The binder, a nanobody, covered a surface made mostly of loops, with a few helix and strand residues, on an SCP domain-containing protein from the Terrabacteria group. This patch offered aromatic rings, accessible backbone groups and several charged side chains. All structures and outcomes here were predicted by computer rather than measured, and real binding may differ.

Target sequence: MLAQVVVLTNREREKAGLAPLGVDPMLCAAADAHSRDMAARDFFAHTSPDGRTVSDRVTALGYRYSRVAENIAAGQTTAEEVVTGWMNSPGHRANILIPQLRQIGVGHATGGEYGTYWTQVFGTQL

Starting binder: QVQLVESGGGLVQPGGSLRLSCAASGFTIINYAFNWYRQVPGQGLEWVTSIMIRGRTFYADSVKGRFTVSRDNPKSTVSLQMNSLKPEDTGVYYCMAEDPSDVNDKHWGQGTQVTVSS

This is the structural model for those sequences.
């Protein structure tokens, strides 16, 4: 499921003439933790309910970057649904298509009011 | 144009109450999460409270039981009821709206001053 999110994301980048992203374990850990937090505390936001941002989350894991971005989704049950939804949303699509990105991490959790939570973290390491 | 305007700040004695308002214009707030932050002079922003799209609320430990955040989607407002105010609650209070479809599209108000005079 998560590997398919990466494959579908890189397919959209290829269609746009962009380099594919490599999976990074720190970005996956950040994405997984945020997905689990959204499910456990039942919230849907980029800013955690203690004020932490995606930047804070990846930095806490040792990811040093020149660029970071994040997409989230809730309620989708398949990788195709979530990637299609992001590509049909201008802000989410813009994040996927940032030319300077090099790495991706993905996370998924079940629970909370929406039933599922998905996180896609992008970066360019220093 | 998208705009957030905070109001309701002022000078109050310790133990008193204030109700802050965050009025949105140029967008519909139904799909936005809202956050209140405060800034003490010479320090960074401190997260105070959040209210999610569907109304779930979260509070910093320092304000739990004293502050209540609420939203009125038809009126495009978010409110922060602040009770049992303490001198350490003094600061400029900002609301911030977060669009879940764009991590880079955060809307901030200009802030409203709250002063709790001991």

Numbering runs sequentially along each chain, without an antibody scheme. The binder's CDR2 lay against target Arg41 to Phe43, Pro49, Glu113 and Tyr114, while CDR3 reached Phe44, His46, Thr47, Gly91 and His92. Each variant was made from the current lead, initially the starting binder.

## Variant 1: positions 50 and 100

With methionine in place of Ser50 and leucine in place of Pro100, the complex was predicted to be about as tight as the current lead's. Met50 rested more fully on target Pro49, and Leu100 kept proline's contacts while adding target Ala45. Binder Met52 and Val103 also gained packing, but Phe58 lost touch with target Arg41. The extra contact brought no net benefit, and neither change was kept.

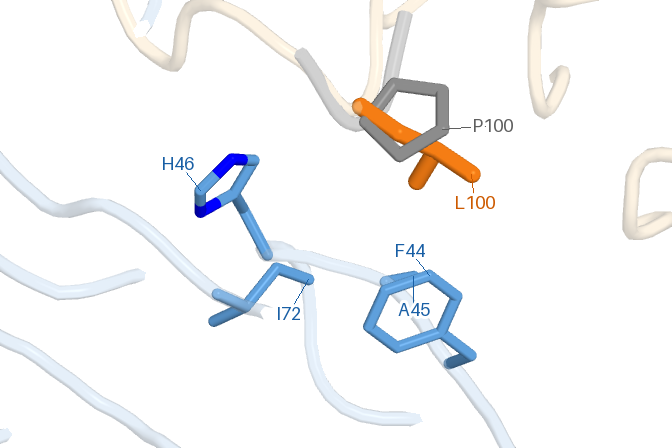
Leucine (orange) in place of Pro100 (gray), with target Phe44, Ala45 and His46 in blue. Only one of the repeated predictions is pictured each time, with dashes for its possible hydrogen bonds; the text follows the consensus of the predictions, so the two can differ.

## Variant 2: positions 54 and 58

Modelling suggested that glycine in place of Arg54 and tryptophan in place of Phe58 greatly loosened binding. Arg54 had formed a salt bridge with target Glu113, and Phe58 had nestled against target Arg41, Phe43 and Pro49. No reliable pose emerged, but glycine cannot supply that charge, and tryptophan may have been too bulky.

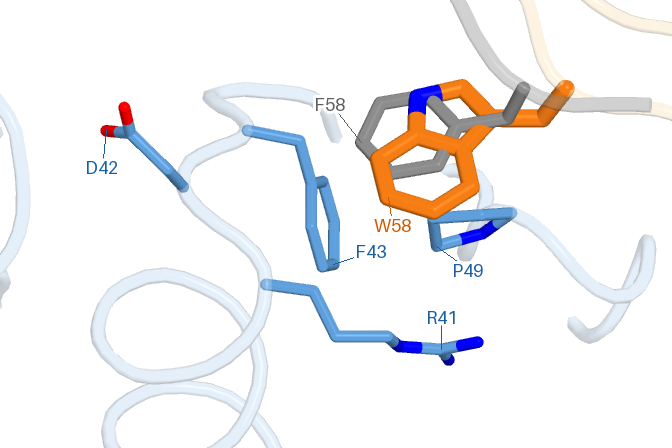
Tryptophan in place of Phe58, near target Arg41, Phe43 and Pro49.

## Variant 3: positions 54 and 103

With serine in place of Arg54 and lysine in place of Val103, affinity was expected to decrease. The binder's placement became uncertain. Target Glu113 was again deprived of its partner, a plausible cause, though replacing the valine that had leaned on target His46 may also have mattered.

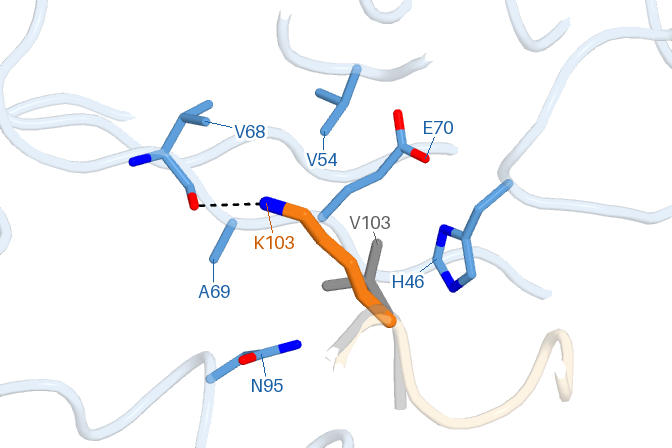
Lysine in place of Val103, near target His46, Val54 and Glu70.

## Variant 4: positions 58 and 101

Against the current lead, leucine in place of Phe58 and glycine in place of Ser101 lost heavily on predicted binding. Ser101 had touched target His92 and hydrogen-bonded to it through the backbone. Without a dependable structure, losing the aromatic ring and making CDR3 more flexible both remained possible explanations.

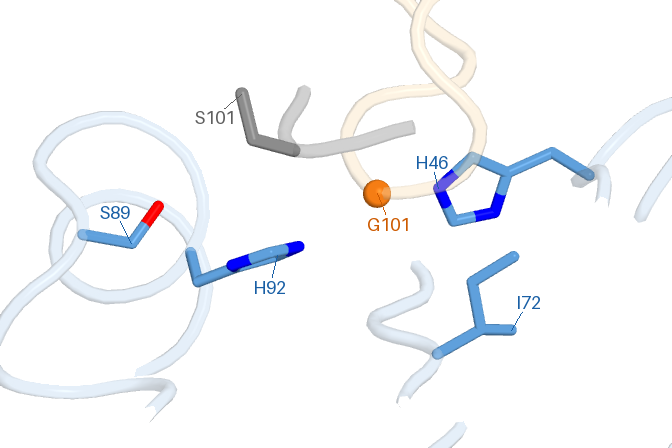
Glycine in place of Ser101, overlaid on the current lead's pose near target Ser89 and His92.

## Variant 5: positions 58 and 101

Alanine in place of Phe58 and leucine in place of Ser101 produced much looser computed binding. The new contacts could not be established, but alanine's methyl group could hardly have spanned target Arg41, Phe43 and Pro49 as the ring had.

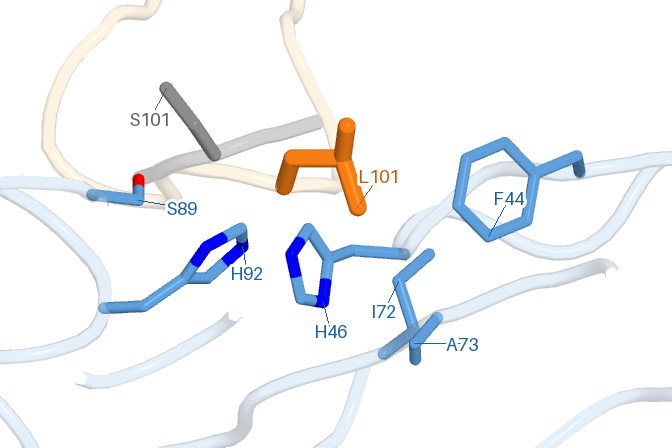
Leucine in place of Ser101, overlaid on the current lead's pose near target Ile72 and His92.

## Variant 6: positions 58 and 101

Leucine in place of Phe58 and tyrosine in place of Ser101 were flagged for a large predicted affinity loss. The model found no convincing arrangement. Tyrosine may have crowded target His92, but similar losses with small and large residues at binder position 101 pointed toward the shared removal of Phe58.

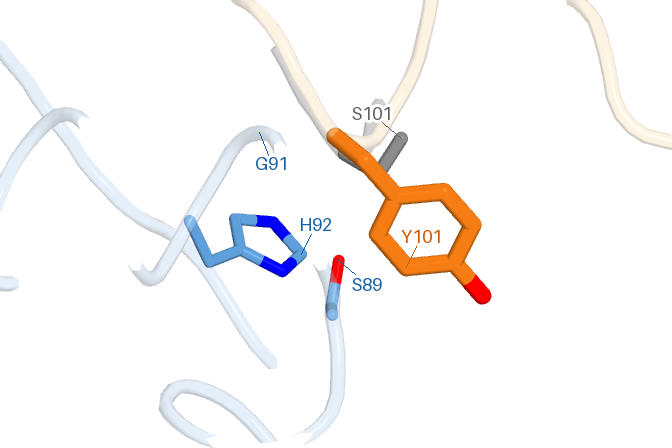
Tyrosine in place of Ser101, overlaid on the current lead's pose near target Gly91 and His92.

## Variant 7: positions 56 and 98

With phenylalanine in place of both Arg56 and Glu98, the complex was predicted to be far looser. Arg56 had hydrogen-bonded to the backbone of target Arg41, and Glu98 to that of target His46 and Thr47, plus the Thr47 side chain. Phenyl rings cannot make these bonds, which may explain why no clear pose appeared.

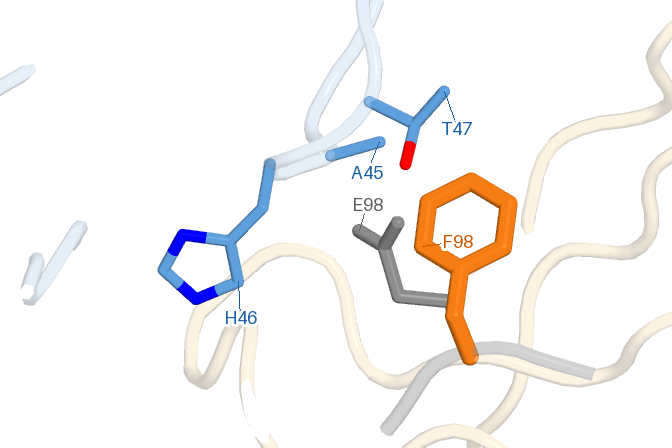
Phenylalanine in place of Glu98, overlaid on the current lead's pose near target His46 and Thr47.

## Variant 8: positions 53 and 56

The model suggested that leucine in place of Ile53 and tyrosine in place of Arg56 sharply weakened binding. Ile53 had only grazed target Phe44, whereas Arg56 had bonded to target Arg41 and lain against the acidic Asp42. Losing arginine seemed the likelier cause, although the variant's geometry was unresolved.

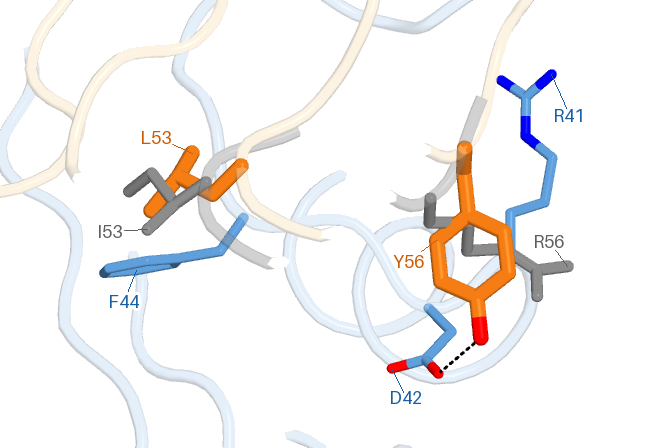
Tyrosine in place of Arg56 and leucine in place of Ile53, near target Arg41, Asp42 and Phe44.

## Variant 9: positions 33 and 99

With serine in place of Ala33 and asparagine in place of Asp99, affinity was expected to increase, and this variant became the current lead. Ser33, in CDR1, brushed target Ala45 as alanine had, while Asn99 gave up a faint contact with target His46. Binder Pro100 and Ser101 lost backbone hydrogen bonds to target His92, and Ser101 its packing there. The contacts did not explain the gain.

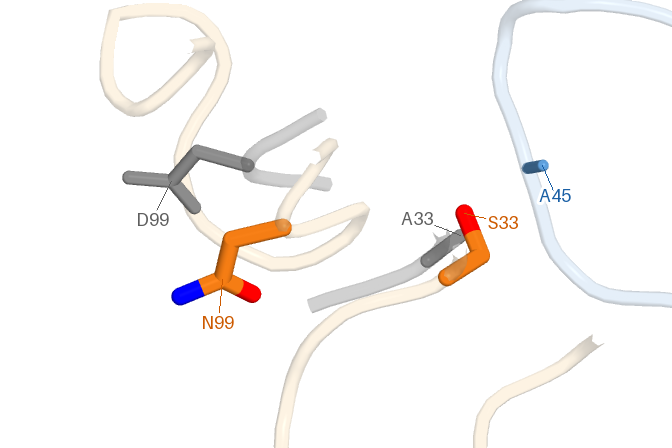
Serine in place of Ala33 and asparagine in place of Asp99, with target Ala45.

## Variant 10: positions 58 and 100

Against the current lead, glutamate in place of Phe58 and serine in place of Pro100 fell far behind on predicted binding. The original rings had rested on target Phe43 and Phe44, respectively. Polar replacements probably suited those aromatic neighbours poorly, and the binder could not be placed reliably.

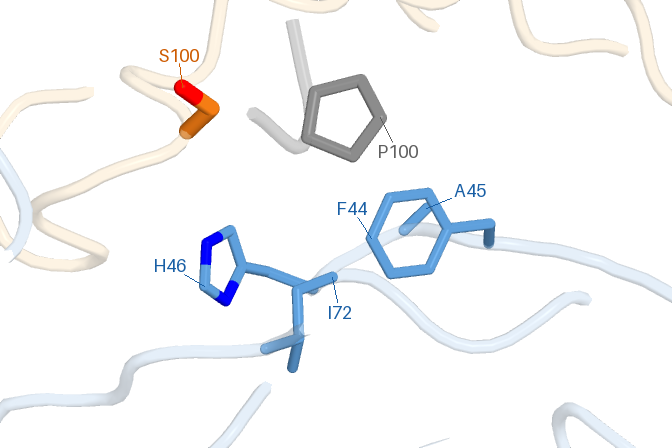
Serine in place of Pro100, near target Phe44, Ala45 and His46.

## Variant 11: positions 58 and 102

Tyrosine in place of Phe58 and glutamate in place of Asp102 produced much weaker modelled binding, with no trustworthy pose. Asp102 had only skimmed target Gly91 and His92. Even an added hydroxyl may therefore have disturbed the ring's fit against target Phe43 and Pro49, though the longer acid could have contributed.

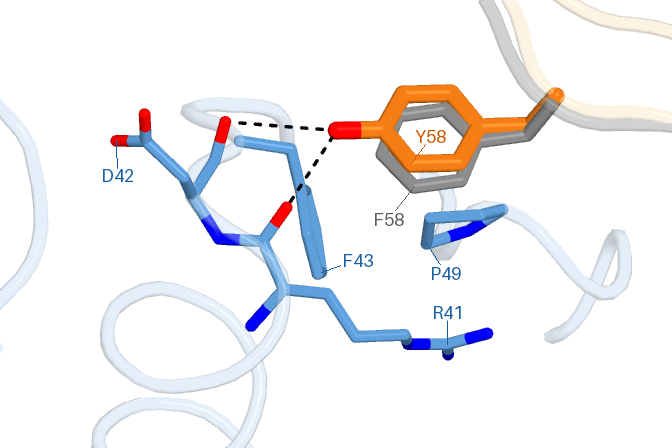
Tyrosine in place of Phe58, near target Arg41, Phe43 and Pro49.

## Variant 12: positions 101 and 103

Asparagine in place of Ser101 and arginine in place of Val103 were flagged for a predicted affinity gain, and both were carried forward. Asn101 restored packing and a backbone hydrogen bond to target His92. The longer Arg103 kept target His46 and reached Val54, while binder Glu98 gained packing on target Thr47. Either change could have driven the improvement.

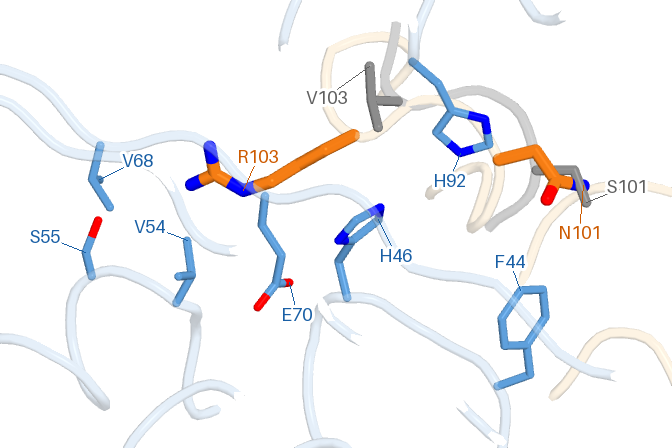
Arginine in place of Val103 and asparagine in place of Ser101, near target His46, Val54 and His92.

## Variant 13: positions 54 and 104

With tyrosine in place of Arg54 and leucine in place of Asn104, the complex was predicted to be far looser. Tyr54 lay against target Tyr114, but the salt bridge to Glu113 was gone. Leu104 lost only a glancing contact with target Asn95, suggesting that the missing charge mattered more.

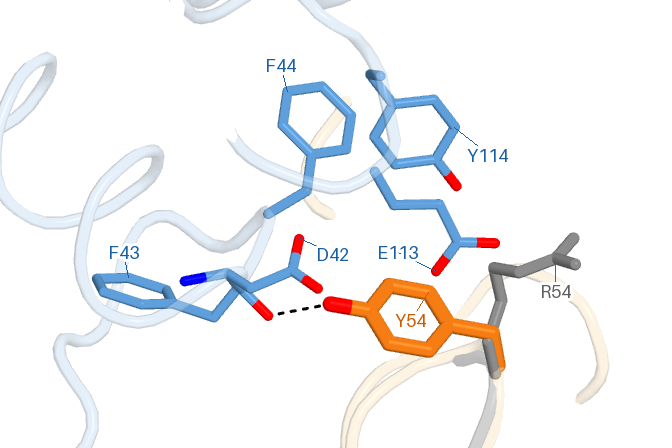
Tyrosine in place of Arg54, near target Glu113 and Tyr114.

## Variant 14: positions 31 and 103

Modelling suggested that glycine in place of Asn31 and methionine in place of Arg103 tightened binding, making this the current lead. Met103 stayed on target His46 and traded Val54 for the strand residues Ala69 and Glu70. A flexible, uncharged chain may have fitted better there. Binder position 31 had no stable target contact before or after, but an indirect effect remained possible.

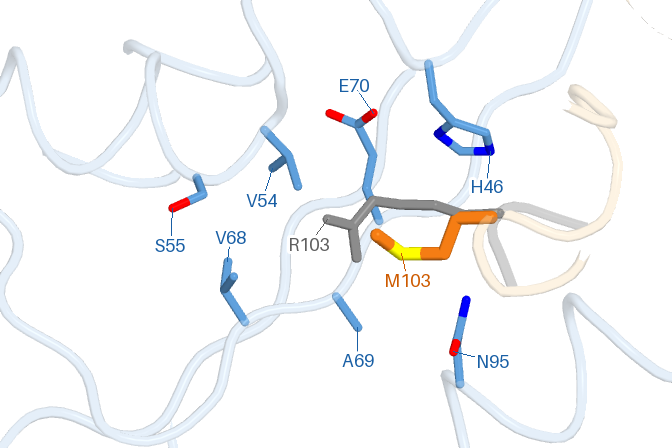
Methionine in place of Arg103, near target His46, Ala69 and Glu70.

## Variant 15: positions 54 and 98

With threonine in place of Arg54 and tyrosine in place of Glu98, affinity was expected to drop steeply. Arg54 had by now added a hydrogen bond with target Tyr114 to its salt bridge, and Glu98 had held target His46 and Thr47. The pose became uncertain, plausibly because both polar anchors went together.

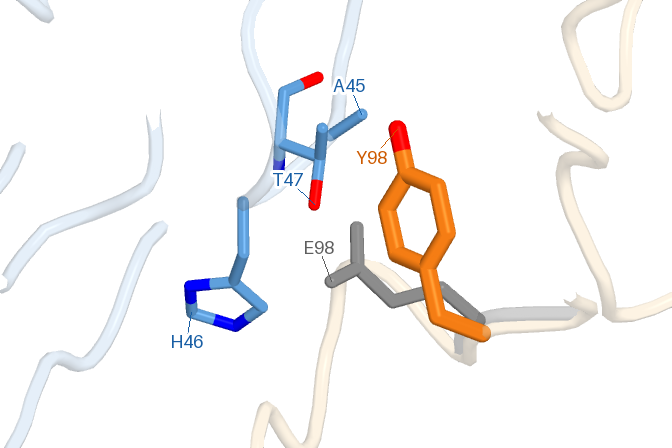
Tyrosine in place of Glu98, overlaid on the current lead's pose near target His46 and Thr47.

## Variant 16: positions 98 and 99

Against the current lead, asparagine in place of Glu98 and histidine in place of Asn99 lost badly on predicted binding. No firm structure resulted. Asn99 had scarcely met target His46, so the simpler inference was that a shorter, neutral amide at position 98 could not reproduce glutamate's hydrogen bonds.

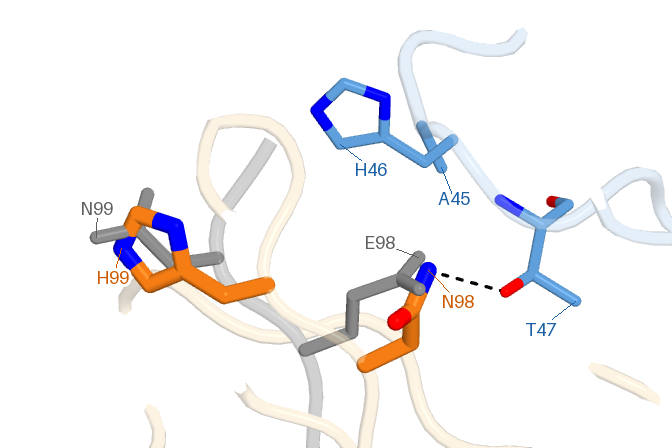
Asparagine in place of Glu98 and histidine in place of Asn99, near target Ala45, His46 and Thr47.

## Variant 17: positions 56 and 100

Leucine in place of Arg56 and arginine in place of Pro100 produced looser computed binding. Leu56 still touched target Asp42 but lost the hydrogen bond to the Arg41 backbone. Arg100 preserved proline's packing on target Phe44 and backbone bond to His46, making position 56 the likelier cause, although proline's rigidity may also have counted.

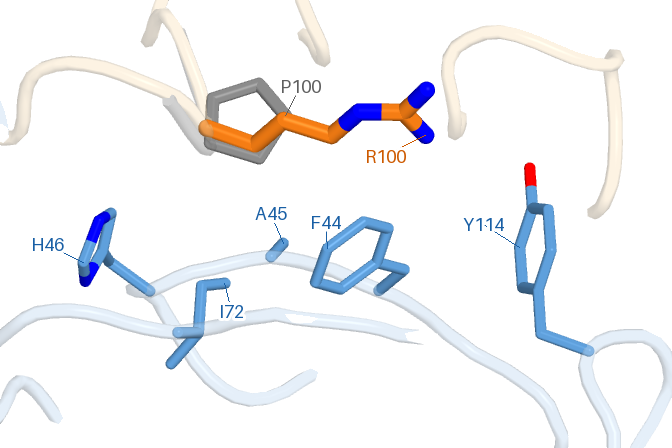
Arginine in place of Pro100, near target Phe44, His46 and Tyr114.

## What the predictions favored

Variant 14 was the best overall, with a confidently modelled interface and far better predicted binding than the start. It carried Gly31, Ser33, Asn99, Asn101 and Met103.

Final binder: QVQLVESGGGLVQPGGSLRLSCAASGFTIIGYSFNWYRQVPGQGLEWVTSIMIRGRTFYADSVKGRFTVSRDNPKSTVSLQMNSLKPEDTGVYYCMAENPNDMNDKHWGQGTQVTVSS

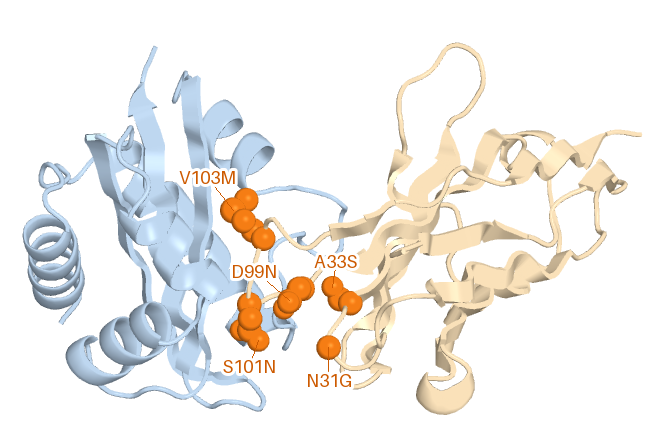
The final complex, with the target pale blue, the binder pale orange and side chains that differ from the start as orange spheres.

Because changes came in pairs, preferences at single positions remained inferences. The predictions favored keeping the binder's Arg54 for its charge beside target Glu113, Arg56 for bonding to the target Arg41 backbone, Phe58 as a plain ring against target Phe43 and Pro49, and Glu98 as a long hydrogen-bond acceptor for target His46 and Thr47. Framework Trp47, on target Pro49 to Gly51, and binder Met52, on target Phe43, supplied nonpolar packing but were never varied.

The rest of CDR3 offered more room. Proline or leucine at position 100 appeared to suit target Phe44, and the favored design paired polar Asn101 with target His92 and flexible, nonpolar Met103 with target His46, Ala69 and Glu70. The predictions argued against trading the charged anchors for neutral side chains or replacing Phe58, even with another aromatic residue.